Q: The target is a glutathione S-transferase N-terminal domain-containing protein from Pectobacterium odoriferum, possibly just one domain of it.

Target sequence: MPKILGRTSSFNVQKVLWLCDELAIPFHREDWGEGYKSPQSPEFLALNPNAMIPVIQDEDFVMWESNAIIRYLTNAKDGA

Starting nanobody sequence: EVQLVESGGGLVQPGGSLRLSCTASGMLYRIIVMGWYRQAPGNQRELAATISGRGRTLYADSVKGRFTISRDKNTVYLQMNSLKPEDTAVYYCHLFQLDRYRRGEEYWGQGTQVTVSS

The two are predicted to dock like this:
């Protein structure tokens, strides 16, 4: 089950969440960004050195940048 | 080639109501979500409300219980009740869809001004 790092109020996070809803992809989400845990923290930078949300973790796979995540989900999950 | 036409903004007293509408036309494919974002002067654009193709809704905490988003085919509405001065902003219609190659496409309206003044 993929984990999505990013606050719901972020525009780029919202695109990923609504895509998951459309494709019926179950997910967990953690609050990161303004008002929550900082993307500048060492643990987040280990996942995305650009300190930007969203980040997706899918098993051992880590990817960032919302457009890349969208293409990943449409190609890897939509056919399931 | 998708166009978003917004209407319904204006000036209203605190506690008042407004209803925004936005109609999408053009090369529509698989619409994932439509919604409203807002931007006050000097601030970043922020989510107000969204509605998915399946009718699921999401609201910013600041508007929950006061705003209601709804959708009829390619038109999205935002009913704004109990308006406060902090709701003053330009409200932008947003549409996110997948094109025929399953690439994400986004479109924005030109914005409609909502002013809540005492």
């Amino acid at each position: 089950m993929p984990k999505i790092l990013g606050r719901t109020s972020s525009f780029n996070v919202q695109k990923v969440l609504w895509l998951c809803d459309e494709l019926a992809i179950p997910f967990h989400r953690e609050d990161w960004g303004e008002g929550y845990k900082s993307p500048q923290s060492p643990e987040f930078l280990a996942l995305n050195p650009n300190a930007m949300i969203p980040v997706i973790q899918d098993e051992d796979f880590v990817m960032w940048e919302s457009n890349a995540i969208i293409r990943y989900l449409t190609n890897a999950k939509d056919g399931a | 080639e998708v166009q978003l036409v917004e209407s319904g903004g204006g000036l209203v007293q605190p506690g008042g109501s407004l209803r925004l509408s936005c109609t999408a036309s053009g090369m529509l494919y698989r619409i994932i979500v439509m919604g409203w974002y807002r931007q006050a002067p000097g601030n970043q654009r922020e989510l107000a409300a969204t509605i998915s193709g399946r009718g699921r809704t999401l609201y910013a905490d600041s508007v929950k219980g006061r705003f209601t988003i709804s959708r009829d085919k390619n038109t999205v509405y935002l009913q704004m009740n109990s308006l406060k001065p902090e709701d003053t902003a330009v409200y932008y219609c947003h549409l996110f869809q997948l094109d025929r190659y399953r690439r994400g496409e986004e479109y924005w309206g030109q914005g409609t001004q909502v002013t809540v003044s005492s």

Where do the two meet?

A: Mostly on the target's helices. The site includes exposed hydrophobic residues (Phe11, Trp18, Leu19, Ile70), a positive Lys15, and an acidic group of Asp21, Glu22 and the loop residue Asp78. The nanobody uses all three CDR loops and some framework. Numbering is sequential along each chain and follows no antibody scheme. Every structure here, and every gain, loss or tie, is an estimate from computation rather than a measurement.

Q: Each trial alters the incumbent, the best binder so far. The first combines Arg30Phe and Glu106Asn. In CDR1, Arg30 forms salt bridges with the target's Glu22 and Asp78, while Glu106 in CDR3 pairs with its Lys15 and lies against Phe11. What happens?

A: Predicted affinity falls, and the binder has no reliable placement. Both replacements remove a charge that complements the target, so either could be responsible.

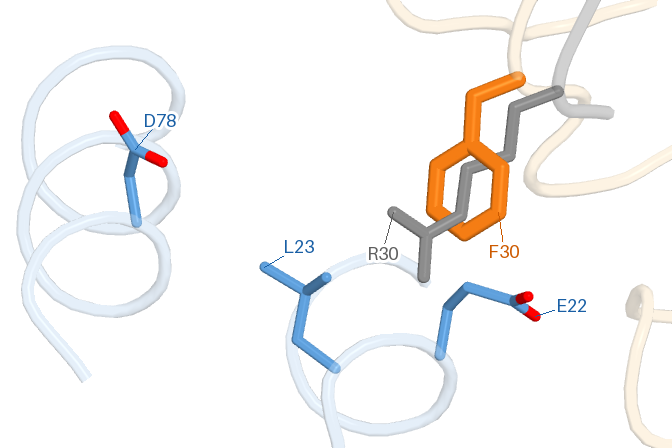
Arg30Phe beside the target's Glu22, Leu23 and Asp78, with the old side chain in gray, the new in orange and target residues in blue. These views use one predicted model apiece and draw its polar contacts as dashes; the text follows the consensus of the predictions, so the two can differ.

Q: What about Arg30Leu with Arg102Glu? Like Arg30, Arg102 in CDR3 pairs with the target's Asp78, and it also hydrogen-bonds to the backbone of Thr74.

A: The predicted effect is negative, and the docking is uncertain. Leucine cannot form salt bridges and glutamate would probably repel Asp78, leaving that acid without either partner.

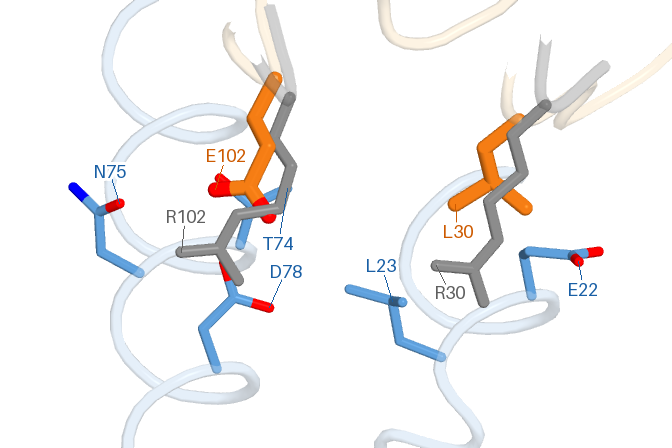
Arg102Glu and Arg30Leu near the target's Glu22, Thr74 and Asp78.

Q: Next are Ile32Arg and Phe96Tyr. Ile32 in CDR1 rests on the target's Trp18, Leu19 and Glu22, and Phe96 in CDR3 on its Lys15 and Ile70.

A: This variant scores below the incumbent, with no dependable pose. A charge and a hydroxyl enter largely nonpolar surroundings, where burying either may be costly.

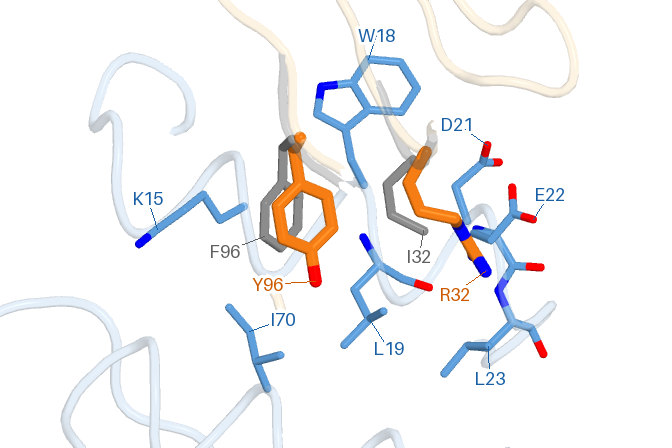
Ile32Arg and Phe96Tyr, laid onto the earlier design's pose, with the target's Lys15, Trp18, Leu19 and Ile70.

Q: And Val33Met with Arg103Met? Val33 in CDR1 touches the target's Trp18, whereas Arg103 in CDR3 has no lasting contact.

A: Predicted binding is improved, and this becomes the incumbent. Met33 reaches Gln14 and Lys15 as well as Trp18, and Met103 settles against the target's Arg71. The longer side chain at 33 may fill spare room, and losing Arg103 may ease repulsion from Arg71, but their shares cannot be separated.

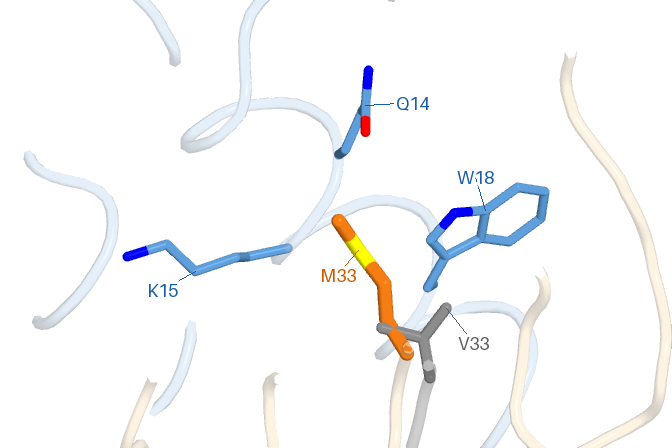
Val33Met with the target's Gln14, Lys15 and Trp18.

Q: With both methionines kept, how do Ile32Met and Phe96Asn fare? The old residues cover the target's Trp18, Leu19 and Glu22, and its Lys15 and Ile70, respectively.

A: Predicted affinity falls sharply, and no convincing complex emerges. Asparagine gives up the ring's broad nonpolar surface, and flexible methionine may fit less snugly than branched isoleucine.

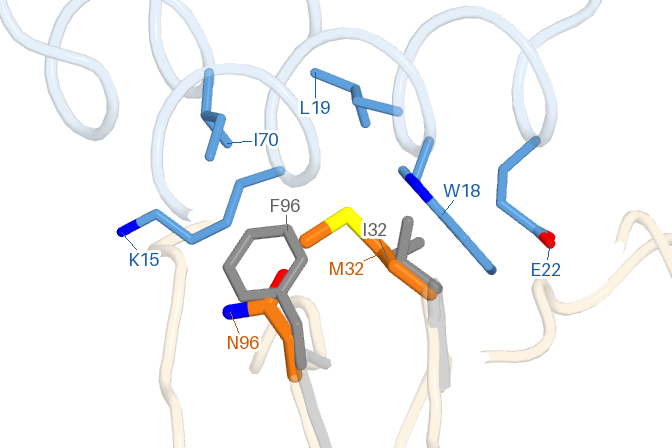
Ile32Met and Phe96Asn among the target's Lys15, Trp18, Leu19, Glu22 and Ile70.

Q: Arg56 in CDR2 leans on the target's Trp18 and forms a salt bridge with Asp21. What does Arg56Lys do?

A: Predicted binding is essentially unchanged, so the incumbent stays. Lys56 keeps the bridge to Asp21 but loses Trp18, suggesting that the charge matters more than that packing.

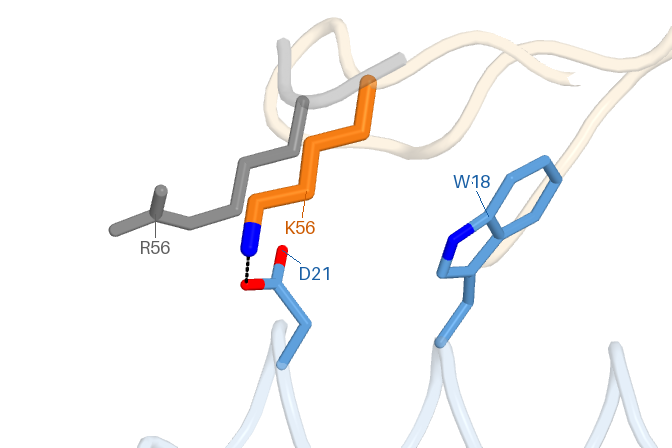
Arg56Lys beside the target's Trp18 and Asp21.

Q: How about Arg30Ser with Leu98Tyr? Arg30 pairs with the target's Glu22 and Asp78, and Leu98 in CDR3 sits against its Leu19 and Thr74.

A: The pair is predicted to diminish binding, and leaves the pose unsettled. Serine is short and uncharged, while tyrosine may be too bulky for the space leucine occupies.

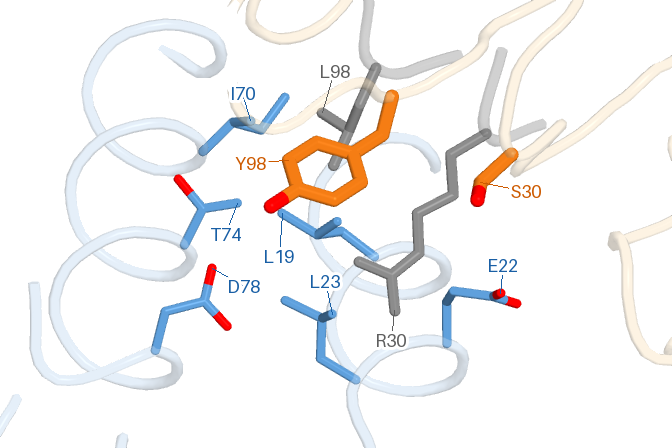
Leu98Tyr and Arg30Ser with the target's Leu19, Glu22, Thr74 and Asp78.

Q: Ile32 and Leu98 both touch the target's Leu19. What comes of Ile32Arg with Leu98Asn?

A: The predicted effect is strongly negative, with no trustworthy arrangement of the chains. Making both side chains polar probably strips Leu19 of its hydrophobic cover.

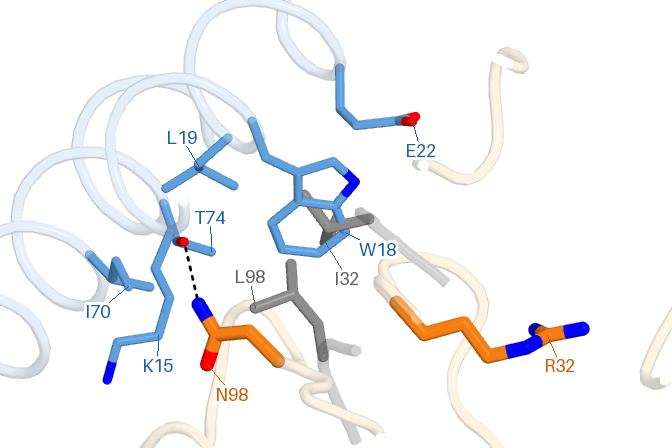
Leu98Asn and Ile32Arg around the target's Trp18, Leu19 and Thr74.

Q: Now take Arg54Met with Phe96Leu. In the incumbent, Arg54 in CDR2 lies along the target's Asp21 and Glu22 and hydrogen-bonds to their backbone. Phe96 rests on Lys15 and Ile70.

A: Predicted binding is reduced, and the binder's position is unclear. Methionine's side chain cannot donate those hydrogen bonds, and leucine, though hydrophobic, may fill less space than the ring.

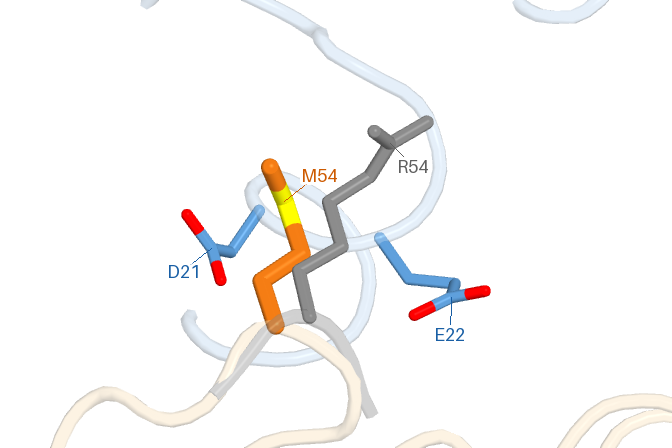
Arg54Met next to the target's Asp21 and Glu22.

Q: What of Gly53Leu with Phe96Ala? Gly53 in CDR2 only grazes the target's Glu22, while Phe96 spans Lys15 and Ile70.

A: The variant scores far below the incumbent and lacks a credible pose. Alanine likely leaves a cavity, and leucine could crowd the loop or strain a backbone shape that needs glycine.

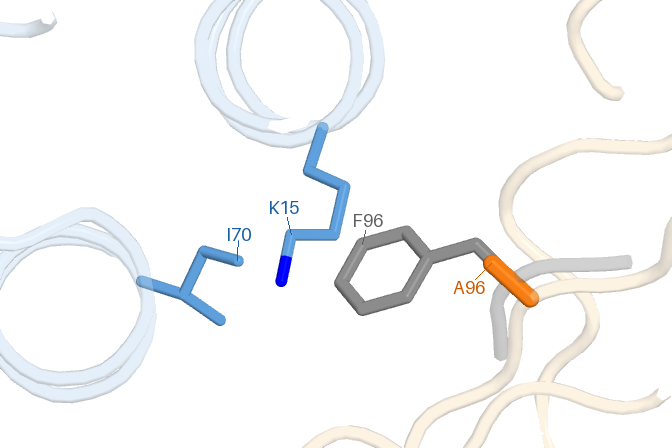
Phe96Ala with the target's Lys15 and Ile70.

Q: And Ile32Lys with Leu98Val? Ile32 meets the target's Trp18, Leu19 and Glu22, and Leu98 its Leu19 and Thr74.

A: There is a large fall in predicted affinity, and the contacts cannot be reliably assigned. Lysine might attract Glu22, but it also brings charge to a greasy patch, and valine may be too short to replace leucine.

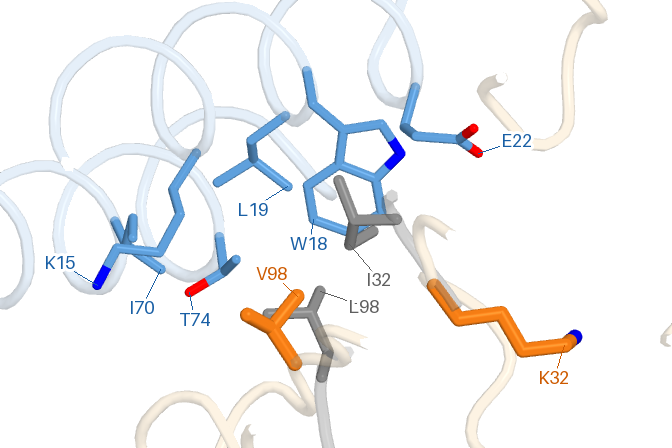
Leu98Val and Ile32Lys near the target's Trp18, Leu19, Glu22 and Thr74.

Q: In the incumbent, Glu106's only contact is its salt bridge with the target's Lys15. What is the effect of Glu106Asp?

A: It is predicted to boost binding, and is carried forward. Asp106 keeps the bridge and also packs against Phe11. One methylene shorter, it may hold the same charge in a better position, with less flexibility to lose on binding.

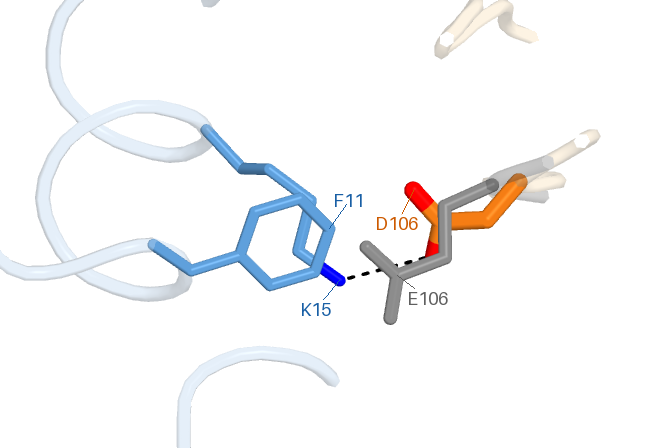
Glu106Asp beside the target's Phe11 and Lys15.

Q: The next trial pairs Arg54Trp with Arg56Tyr. Both arginines now touch the target's Asp21, with Arg56 supplying the salt bridge and also contacting Trp18.

A: Predicted binding is greatly reduced, and no well-defined pose results. CDR2 trades two positive charges for bulky rings, which probably suit this acidic surface poorly.

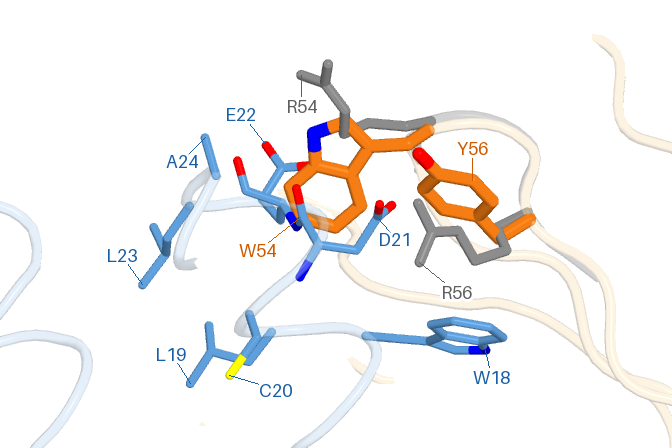
Arg54Trp and Arg56Tyr, laid onto the earlier design's pose, with the target's Trp18, Asp21 and Glu22.

Q: Met103 rests against the target's Arg71. How does Met103Glu compare?

A: The predicted effect is about neutral, and Met103 is retained. Glu103 forms a salt bridge with Arg71. Elsewhere, the binder's Arg102 gains contact with the target's Ala80, while Leu98 loses Leu19. These shifts may cancel, or the new bridge may barely repay the cost of shedding water.

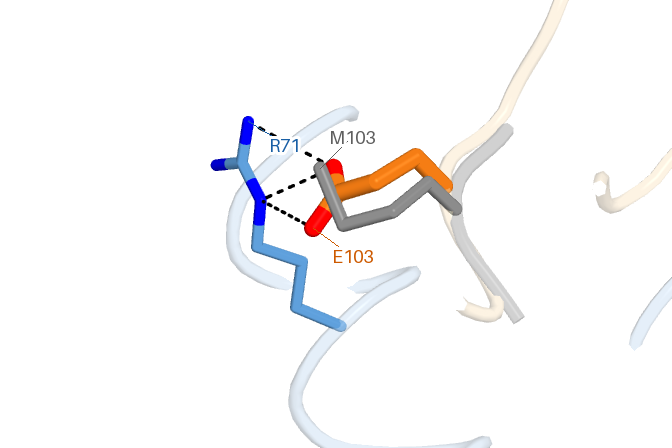
Met103Glu with the target's Arg71.

Q: What about Leu98Lys with Asp106Thr? Leu98 contacts the target's Leu19 and Thr74, and Asp106 its Phe11 and Lys15.

A: Predicted affinity falls steeply, with no secure placement. Threonine forfeits the salt bridge to Lys15, and lysine puts a charge beside nonpolar Leu19. Either could account for the loss.

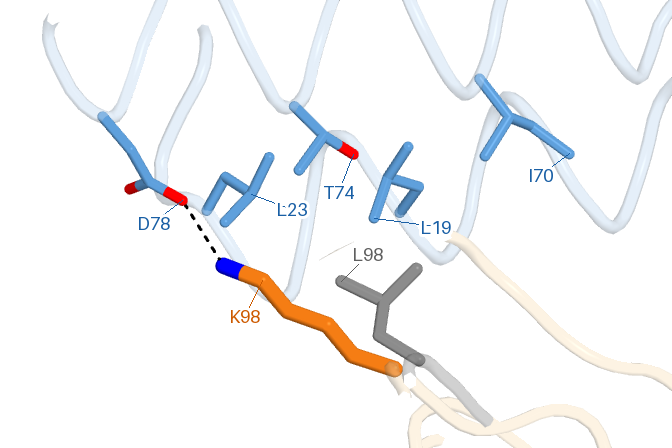
Leu98Lys among the target's Leu19, Ile70, Thr74 and Asp78.

Q: In CDR2, Ser52 touches the target's Trp18 and hydrogen-bonds to Asp21, while Leu58 lies against Thr8 and Trp18. How do Ser52Ala and Leu58Asn fare?

A: Together they score far above the incumbent and replace it. Ala52 keeps Trp18 but gives up the hydrogen bond. Asn58 packs against Gln14 and Trp18, and hydrogen-bonds to Gln14 and the backbone of Thr8.

Neighbors adjust too. The binder's Thr50 gains a hydrogen bond to Gln14 as Tyr37 loses one, Leu47 reaches Ser9, Met33 leaves Phe11, and Arg54 shifts from Asp21 to the backbone of Glu22. An amide plausibly suits the polar edge around Gln14 better than leucine, although neither replacement is tested alone.

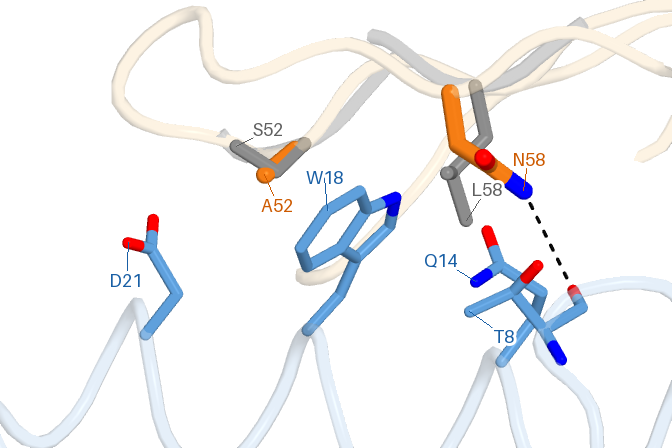
Leu58Asn and Ser52Ala with the target's Thr8, Gln14, Trp18 and Asp21.

Q: On that design, what do Ile32Tyr and Asn58Asp do? Ile32 still covers the target's Trp18, Leu19 and Glu22, and Asn58 engages Thr8, Gln14 and Trp18.

A: They are predicted to diminish binding substantially. Tyr32 hardly reaches Trp18, and Asp58 keeps only the hydrogen bond to Gln14. The binder's Ile31, Phe96 and Leu98 now meet Trp18, while Arg30 loses both salt bridges. The larger ring may displace CDR1, and aspartate lacks the amide donor that probably bonds to Thr8.

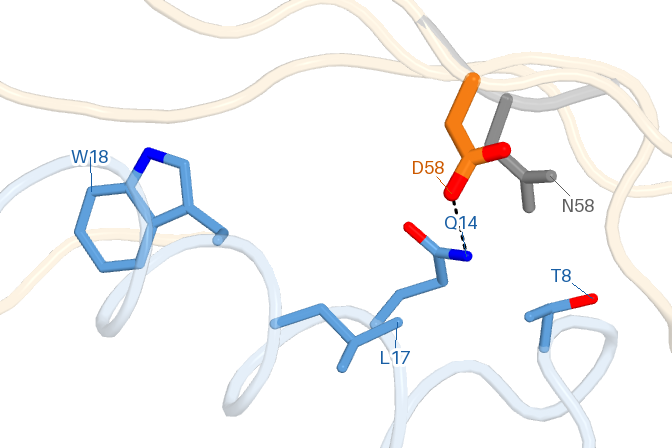
Asn58Asp near the target's Thr8, Gln14, Leu17 and Trp18.

Q: And Arg30Lys with Arg54Lys? Arg30 bridges to the target's Glu22 and Asp78, and Arg54 hydrogen-bonds to the backbone of Glu22.

A: Predicted binding is about level, so the arginines remain. Lys30 pairs with Glu22 but no longer with Asp78, while Lys54 keeps the backbone bond and adds packing on Glu22. Given the results with uncharged residues at both positions, positive charge seems to be the useful feature.

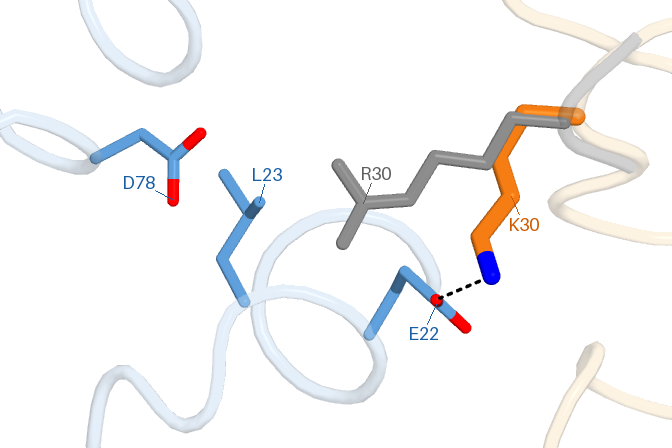
Arg30Lys beside the target's Glu22, Leu23 and Asp78.

Q: Phe96 sits against the target's Lys15 and Ile70. What happens with Phe96Trp alone?

A: The predicted effect is heavily negative. Trp96 keeps both contacts and adds Leu19, but other binder residues pay: Met33 loses Lys15, Arg56 its packing on Asp21, and Asn58 its hydrogen bond to Gln14. The larger ring probably nudges the binder out of position. Variants with smaller or more polar residues here also score lower, albeit with a second replacement, suggesting a close fit for phenylalanine.

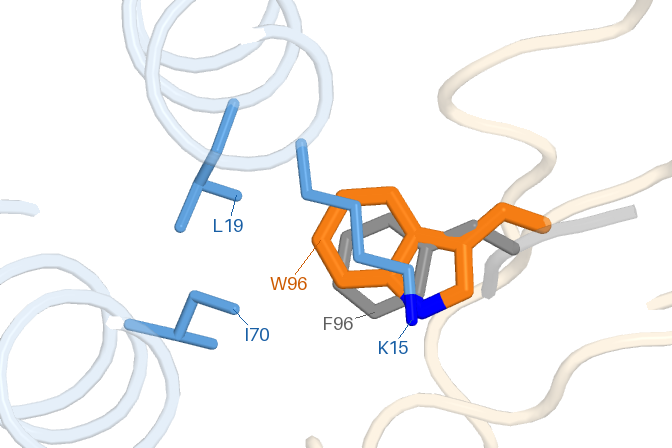
Phe96Trp with the target's Lys15, Leu19 and Ile70.

Q: Which design is best overall?

A: The one carrying Val33Met, Ser52Ala, Leu58Asn, Arg103Met and Glu106Asp. Its predicted binding is much improved over the start, and its interface is modelled with confidence.

Final sequence: EVQLVESGGGLVQPGGSLRLSCTASGMLYRIIMMGWYRQAPGNQRELAATIAGRGRTNYADSVKGRFTISRDKNTVYLQMNSLKPEDTAVYYCHLFQLDRYRMGEDYWGQGTQVTVSS

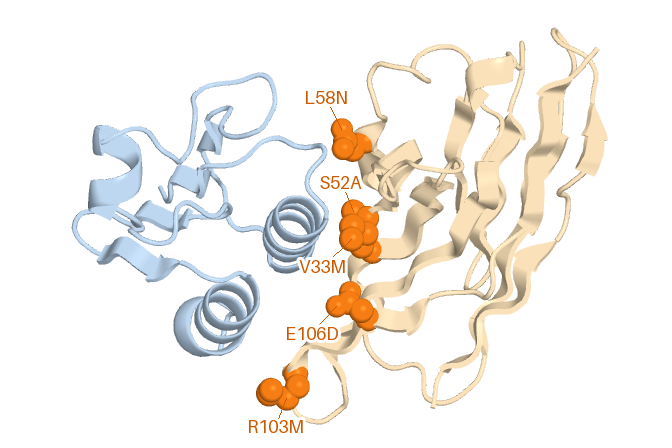
The whole final complex, with the target pale blue, the binder pale orange and side chains that differ from the start as orange spheres.

Q: What does this target want from a binder?

A: The predictions favor a closely fitted hydrophobic center. The binder's Ile32, Met33 and Ala52 gather around the target's Trp18, Phe96 lies on Lys15 and Ile70, and Leu98 on Thr74. Tyr37, His94 and Trp108 cover Phe11, though none is varied here.

Around that center they favor matched charges and hydrogen bonds: arginine or lysine at binder positions 30, 54 and 56 for the target's Asp21 and Glu22, Arg102 for Asp78, and aspartate over glutamate at 106 for Lys15. Asn58, introduced with Ala52, suits Thr8 and Gln14. Position 103, facing Arg71, accepts methionine or glutamate.

They disfavor removing the complementary charges, putting polar groups at 32, 96 or 98, or changing the size of those side chains. Most of that evidence comes from paired replacements, so individual blame is uncertain, but Phe96Trp alone shows that an added contact can accompany much weaker predicted binding.